Engineer: What is the target?

Analyst: Bacterial methionyl-tRNA formyltransferase, possibly just one domain of it. The binder is a nanobody.

Engineer: These are the sequences, each numbered sequentially rather than by an antibody scheme.

Target: MATYEGWCKADDVQVKWEENTSTVFNMIRGADPQPGANTTFNGTKLSLYDAAASSDNTAIPGTVISIGEFGIQISTGDGAVNIGRVRESGSGKVTSSEWAESVGLAVGDLLGT

Starting nanobody: EVQLVESGGGLVQPGGSLRLSCAASGFTFSTYAMAWFRQAPGKEREFVAESLSSNSNFYGASVVGRFTMSRDDSKNTVYLQMNSLRAEDTAVYYCAASKIRTTGGSPAYWGQGTLVTVSS

A model of the two together, with the target as the first chain:
Amino acid sequence: MATYEGWCKADDVQVKWEENTSTVFNMIRGADPQPGANTTFNGTKLSLYDAAASSDNTAIPGTVISIGEFGIQISTGDGAVNIGRVRESGSGKVTSSEWAESVGLAVGDLLGT
Amino acid sequence: EVQLVESGGGLVQPGGSLRLSCAASGFTFSTYAMAWFRQAPGKEREFVAESLSSNSNFYGASVVGRFTMSRDDSKNTVYLQMNSLRAEDTAVYYCAASKIRTTGGSPAYWGQGTLVTVSS
Repeated sequence: MATYEGWCKADDVQVKWEENTSTVFNMIRGADPQPGANTTFNGTKLSLYDAAASSDNTAIPGTVISIGEFGIQISTGDGAVNIGRVRESGSGKVTSSEWAESVGLAVGDLLGT
Repeated sequence: EVQLVESGGGLVQPGGSLRLSCAASGFTFSTYAMAWFRQAPGKEREFVAESLSSNSNFYGASVVGRFTMSRDDSKNTVYLQMNSLRAEDTAVYYCAASKIRTTGGSPAYWGQGTLVTVSS
């Protein structure tokens, strides 16, 4: 069991961006492909897939620090993760690039809001 | 014209090491994200590593702790140092490049690939 606050909660796979990179990375990869770790953007829930981790970047946790064809990079408590694909509820998986274009995501935007 | 040329693939024993190189031309290297992907027979292309800059590198779960990506902006080249190789690392490895943007995505350019075989 990873945490004491996650006893029997439906939100056990919700990403808390303020946690350190290893915790965020392991949650996302442990939930990939099912059920998919989730976050929100402008109130819309999305699941996160194809995580990669870096220890070399810091900003306010949850901040989008890069957008590109290979994924979107989001800051954590002590580093960053790259997310290669996402899925909104009721939709299929798409690349993070396709999703970012569809919702107008910009560097500096905050996930988990 | 954008060109990405991979080299350094080959046959290596399990537990061994190999270093891939990707020489890039046709764009301003420092404004592009560089990445390595791989594809094994019958599998989807898999993200391996990405470098946004010399001190911003990301690694996929299957390779973290074993592979190290680096870039040399003076030579327009990225490297993938692959240590502790396993049979599961057998794949064609592709170098890829995409312009870093503040909004939306941009198209990727892909190299031809270099084959890495991990086998006794």

Where is the site?

Analyst: It spans target strands carrying Ala52 to Ser54, Gln73 and Ala80 to Asn82, loops carrying Phe70 and Val107, and helical Phe25. Every structure and outcome here is computed, and none comes from measurement.

Engineer: The first step changes the binder's alanine 35 to phenylalanine and tyrosine 59 to methionine. Ala35 in CDR1 rests on target Phe70; Tyr59 in CDR2 shares a backbone hydrogen bond with target Ala53. Is binding predicted to strengthen or weaken?

Analyst: To weaken greatly, with no reliable pose. A second ring may crowd Phe70, but either substitution could be responsible.

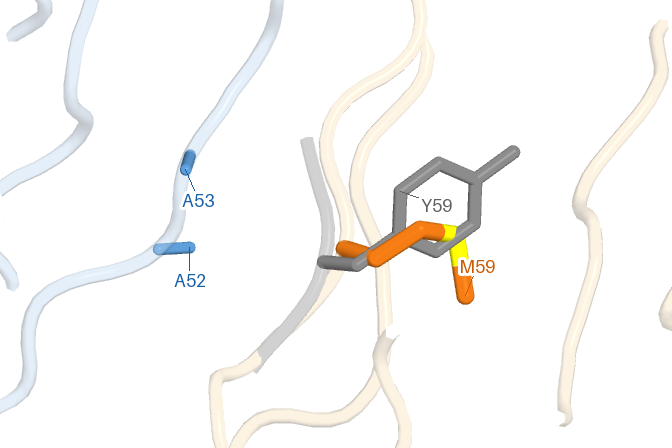
Tyrosine 59 to methionine, overlaid on the earlier pose near target Ala52 and Ala53, with the old side chain gray, the new orange and the target blue. Here and below, any dashes link polar atoms that lie close in one sampled model; a bond that most other predictions lack is treated as absent in the text.

Engineer: Next are leucine 52 to methionine and serine 56 to asparagine, in CDR2. Leu52 lies against target Gln73, while Ser56 grazes target Asp56 and Asn57. Is predicted binding preserved, improved or reduced?

Analyst: Improved, making this the incumbent, the design we build on. Met52 keeps the Gln73 contact, and Asn56 gains a hydrogen bond to target Asp56 involving the backbone. That bond may help, though neither substitution is isolated.

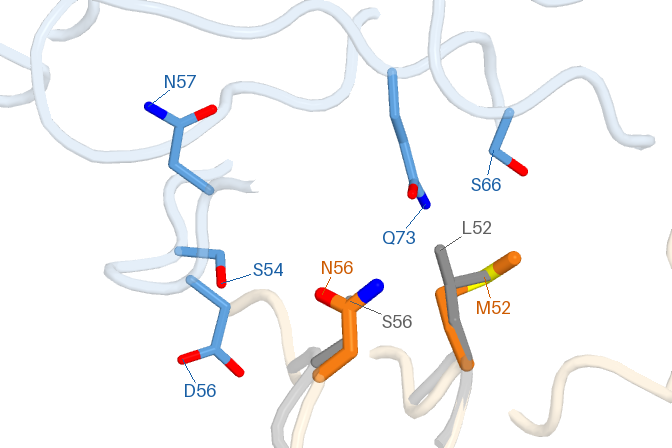
Leucine 52 to methionine and serine 56 to asparagine, near target Ser54, Asp56 and Gln73.

Engineer: Thr102 in CDR3 bonds backbone to backbone with target Val107. Hypothetically, would threonine 102 to phenylalanine make binding worse or better?

Analyst: Much worse in the prediction, with no credible placement. A rigid ring may be hard to accommodate beside that bond.

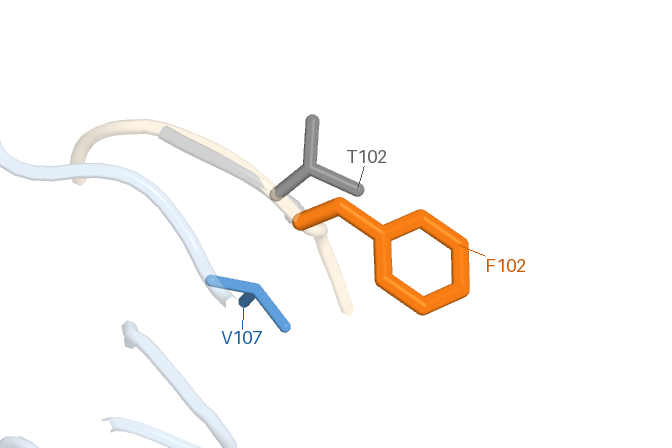
Threonine 102 to phenylalanine, beside target Val107.

Engineer: Take alanine 35 to leucine with glycine 104 to proline. Ala35 meets target Phe70, and Gly104 in CDR3 brushes target Ile67, Gly68, Ser97, Glu101 and Leu105. Stronger or weaker?

Analyst: Far weaker, as predicted, and the pose is uncertain. Leucine could crowd Phe70, or proline could forbid a bend that glycine allows.

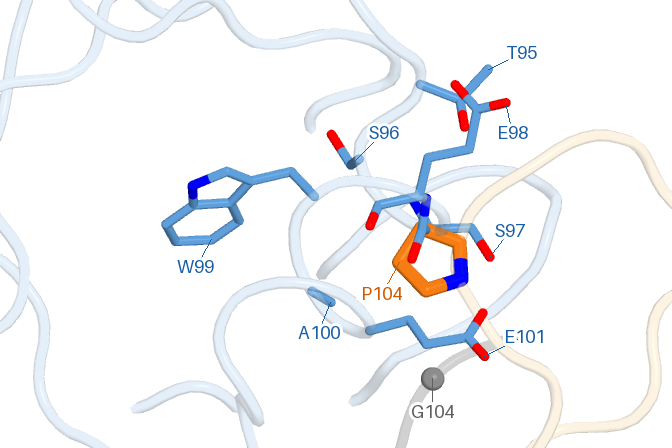
Glycine 104 to proline, overlaid on the earlier pose near target Thr95 to Glu101.

Engineer: Ser98 in CDR3 also lies against target Phe70. Does serine 98 to lysine preserve, improve or reduce binding?

Analyst: Predicted binding is reduced. Lys98 still touches Phe70, but the nanobody sits differently, suggesting that the original arrangement lacks room for a long side chain.

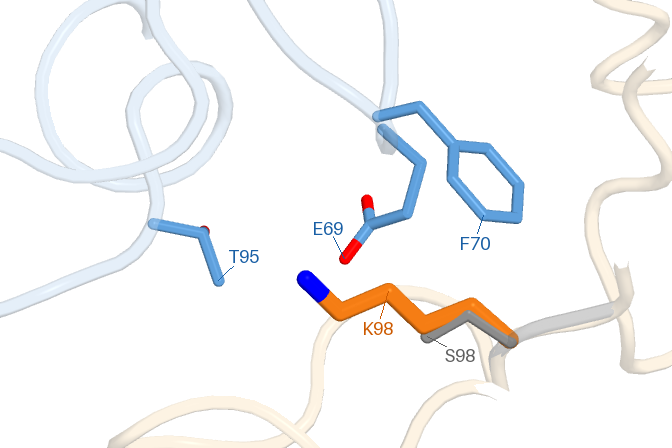
Serine 98 to lysine near target Glu69, Phe70 and Thr95, with the old binder overlaid on the new pose.

Engineer: Would asparagine 55 to glycine with alanine 96 to isoleucine be worse or better? Asn55 in CDR2 skims target Asp56, and Ala96 in CDR3 contacts target Phe70.

Analyst: Far worse in the model, with no dependable pose. Branched isoleucine may clash with the ring, though glycine could also loosen CDR2.

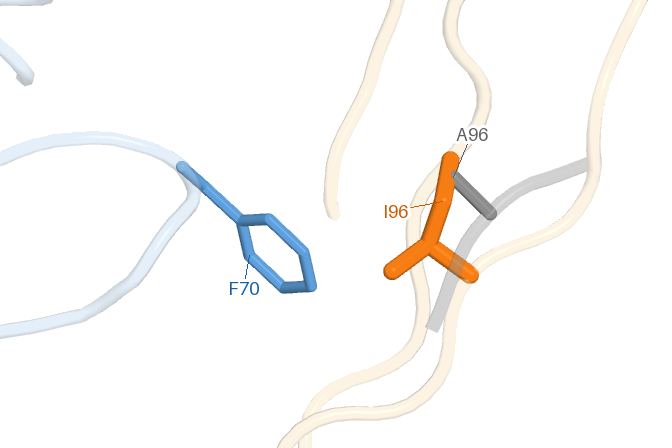
Alanine 96 to isoleucine, beside target Phe70.

Engineer: In CDR3, Ala97 grazes target Phe70 and Thr103 rests on target Ala106. Do alanine 97 to proline and threonine 103 to serine strengthen or weaken binding?

Analyst: They are predicted to weaken it sharply, leaving the placement unresolved. Proline removes a backbone hydrogen-bond donor and serine removes a methyl group; either might matter.

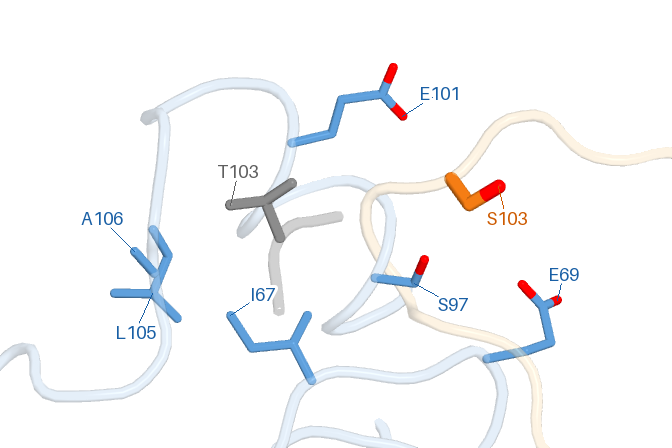
Threonine 103 to serine, overlaid on the earlier pose near target Leu105 and Ala106.

Engineer: Back at the contact with target Phe70, is binding preserved, improved or reduced by alanine 96 to methionine alone?

Analyst: Greatly reduced in the prediction, with no trustworthy pose. Even a flexible hydrophobic chain seems too large, consistent with the isoleucine variant.

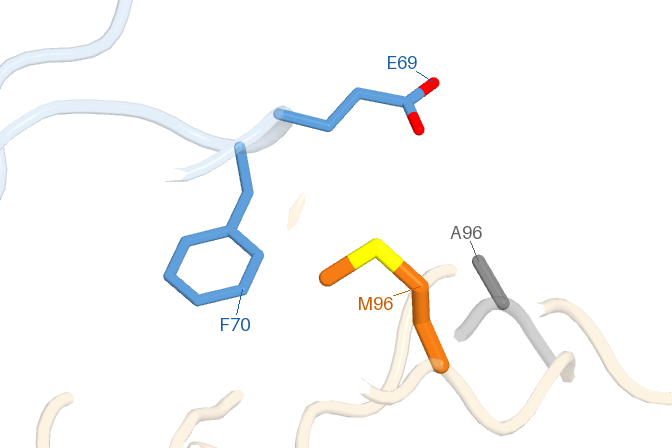
Alanine 96 to methionine, near target Glu69 and Phe70.

Engineer: Asn57 in CDR2 has a backbone hydrogen bond with target Ser54, and Ile100 in CDR3 has no lasting target contact. Would asparagine 57 to threonine with isoleucine 100 to glutamate be worse or better?

Analyst: Much better by prediction, so this becomes the incumbent. Thr57 keeps the bond, Glu100 stays off the target, and binder Ala33 loses contact with Phe70. These contacts don't explain the gain. Threonine may favor an extended backbone, or glutamate may suit solvent exposure.

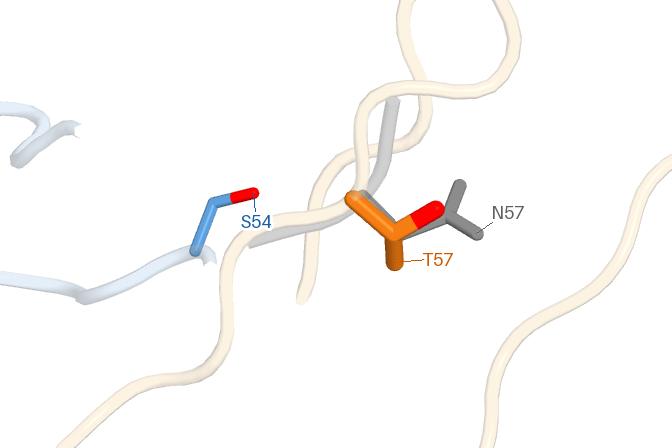
Asparagine 57 to threonine, beside target Ser54.

Engineer: Does threonine 102 to lysine, at the backbone bond with target Val107, strengthen or weaken binding?

Analyst: It is predicted to strengthen it, and lysine carries forward. The bond persists, while binder Ala108 loses contact with target Glu69. No new contact accounts for the gain, but flexible, charged lysine may reach solvent more comfortably than threonine or phenylalanine.

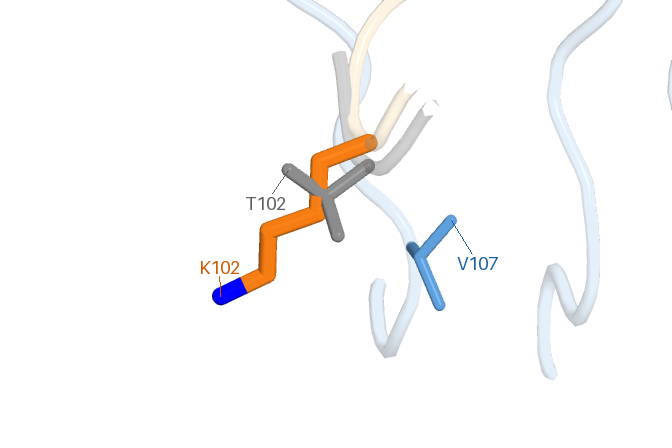
Threonine 102 to lysine, beside target Val107.

Engineer: Pro107 in CDR3 only brushes target Glu69. Is binding preserved, improved or reduced after proline 107 to tyrosine?

Analyst: Severely reduced in the model, which finds no convincing pose. Proline may hold the loop in shape despite touching so little.

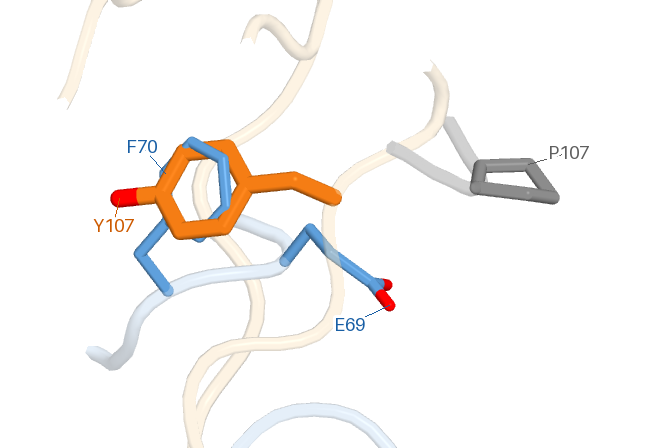
Proline 107 to tyrosine, overlaid on the earlier pose near target Glu69 and Phe70.

Engineer: Consider arginine 101 to glutamate and alanine 108 to leucine, in CDR3. Arg101 skims target Ile67, and Ala108 meets target Phe70. Worse or better?

Analyst: Predicted to be worse. Both contacts remain, and binder Ala33 regains Phe70. The contacts leave the cause unclear; it could be charge reversal near an acidic patch or added bulk.

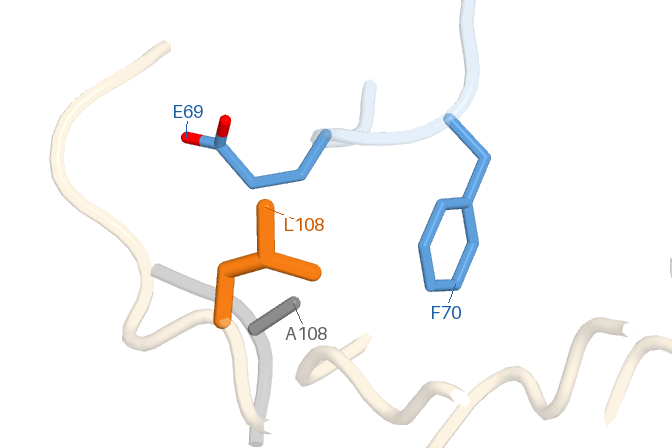
Alanine 108 to leucine, near target Glu69 and Phe70.

Engineer: Does serine 98 to methionine, against target Phe70, strengthen or weaken binding?

Analyst: The prediction is much weaker binding. Yet Met98 touches target Gly68 as well as Phe70, binder Ala33 regains Phe70, and binder Gly104 and Ser106 form backbone bonds with target Leu105 and Glu69, respectively. More contacts need not mean a better fit. As with lysine, length may strain the arrangement.

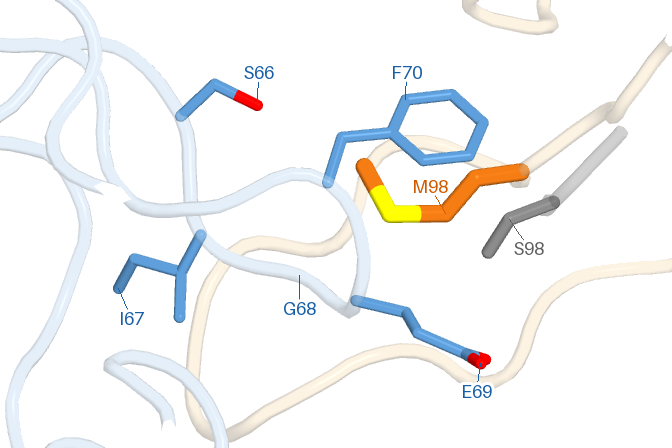
Serine 98 to methionine, near target Gly68, Glu69 and Phe70.

Engineer: Lys102 holds the backbone bond to target Val107, and Ser106 in CDR3 grazes target Glu69. Do lysine 102 to valine and serine 106 to tyrosine preserve, improve or reduce binding?

Analyst: They reduce predicted binding heavily, and no pose is dependable. Valine gives up a flexible, charged chain and tyrosine adds bulk, but their effects can't be separated.

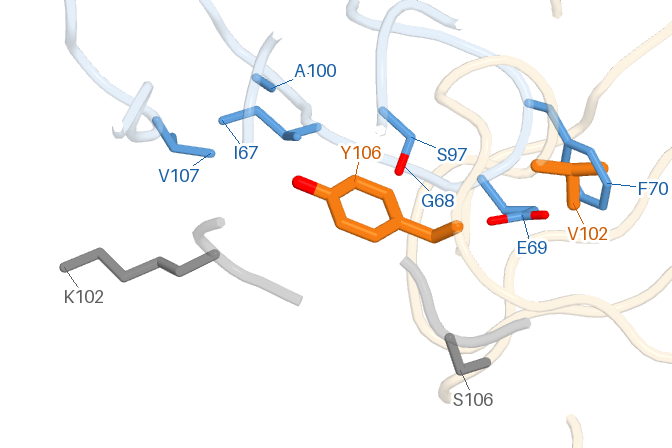
Lysine 102 to valine and serine 106 to tyrosine, overlaid on the earlier pose near target Glu69 and Val107.

Engineer: Phe58 in CDR2 lies across target Ala52 to Ser54, Gln73 and Ala80 to Asn82. Would phenylalanine 58 to tryptophan, with lysine 102 to arginine at the Val107 bond, be worse or better?

Analyst: Far worse as modelled, without a reliable placement. Tryptophan may overfill the space phenylalanine occupies, although arginine could contribute.

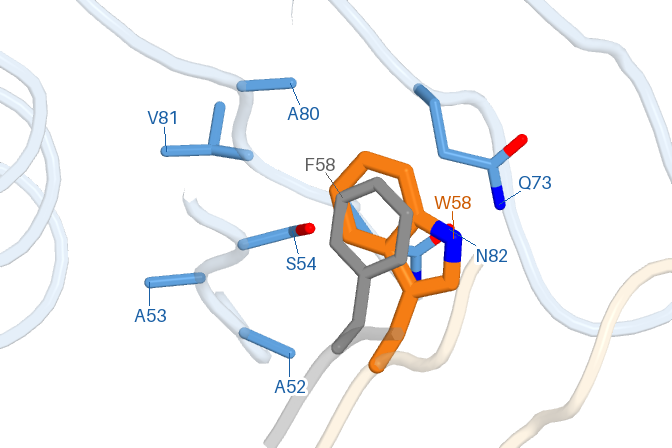
Phenylalanine 58 to tryptophan, among target Ala52 to Ser54, Gln73 and Ala80 to Asn82.

Engineer: Met52 rests on target Gln73. Does methionine 52 to asparagine strengthen or weaken binding?

Analyst: Neither; predicted binding stays about the same, and methionine remains. Asn52 hydrogen bonds to Gln73. Binder Arg101 gains packing and a backbone bond with target Ile67, while binder Ala33 regains Phe70 and Ala108 loses it. Glutamine apparently accepts either a greasy or a polar neighbor.

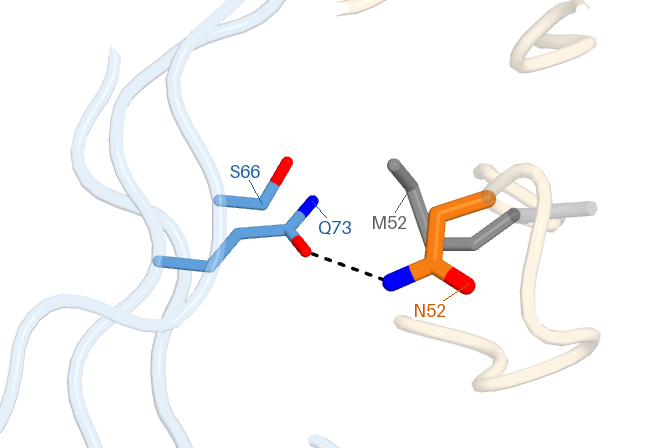
Methionine 52 to asparagine, near target Ser66 and Gln73.

Engineer: Tyr59 has its backbone bond with target Ala53, and Gly105 in CDR3 brushes target Ile67 to Glu69. Do tyrosine 59 to lysine and glycine 105 to serine preserve, improve or reduce binding?

Analyst: Predicted binding is greatly reduced. The pose shifts, and neither new residue keeps a steady contact. Tyrosine may support the backbone pairing, or the loop may need glycine's freedom.

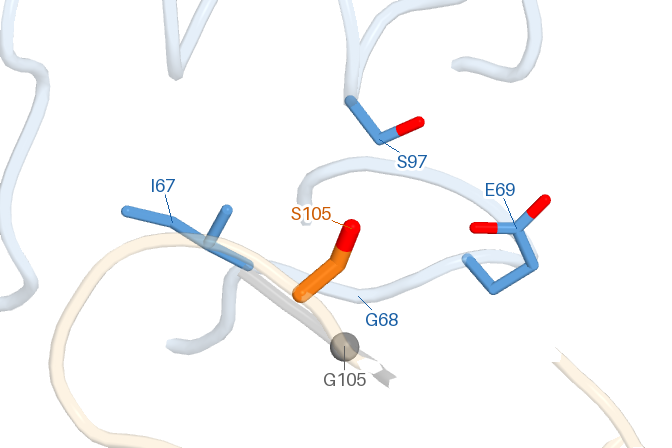
Glycine 105 to serine, near target Ile67, Gly68 and Glu69.

Engineer: Which design is best overall?

Analyst: The incumbent carrying Met52, Asn56, Thr57, Glu100 and Lys102. It is predicted to bind far better than the start, with a confidently modelled interface.

Final nanobody: EVQLVESGGGLVQPGGSLRLSCAASGFTFSTYAMAWFRQAPGKEREFVAESMSSNNTFYGASVVGRFTMSRDDSKNTVYLQMNSLRAEDTAVYYCAASKERKTGGSPAYWGQGTLVTVSS

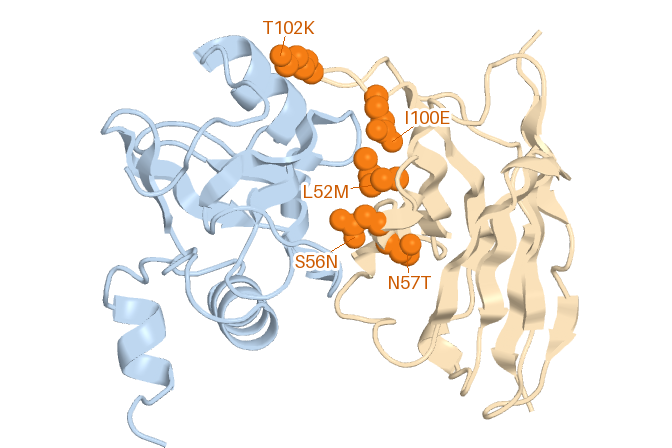
The whole final complex, with the target pale blue, the binder pale orange and side chains that differ from the start as orange spheres.

Engineer: What does this target want from a binder?

Analyst: The predictions favor a cradle for target Phe70, formed by binder Ala35, Phe37, Glu50, Ala96, Ser98 and Ala108. Small side chains are preferred at 96 and 98, and perhaps at 35 and 108, where the evidence comes only from paired substitutions.

Along the target's strands, they favor binder Phe58 flanked by backbone bonds from Thr57 to Ser54 and Tyr59 to Ala53. Binder Asn56 ends up hydrogen bonded to target Ser54 and resting on Asp56. Binder Glu50 bonds to target Gln73, beside which position 52 accepts methionine or asparagine. In the framework, Phe47 covers target Ala52, and Ala61 meets target Phe25 and Arg29.

In CDR3, the predictions favor lysine at 102 with its backbone bond to target Val107, and keeping binder Pro107. They argue against phenylalanine at 102, added bulk around Phe70 and, more tentatively, replacing the loop's glycines.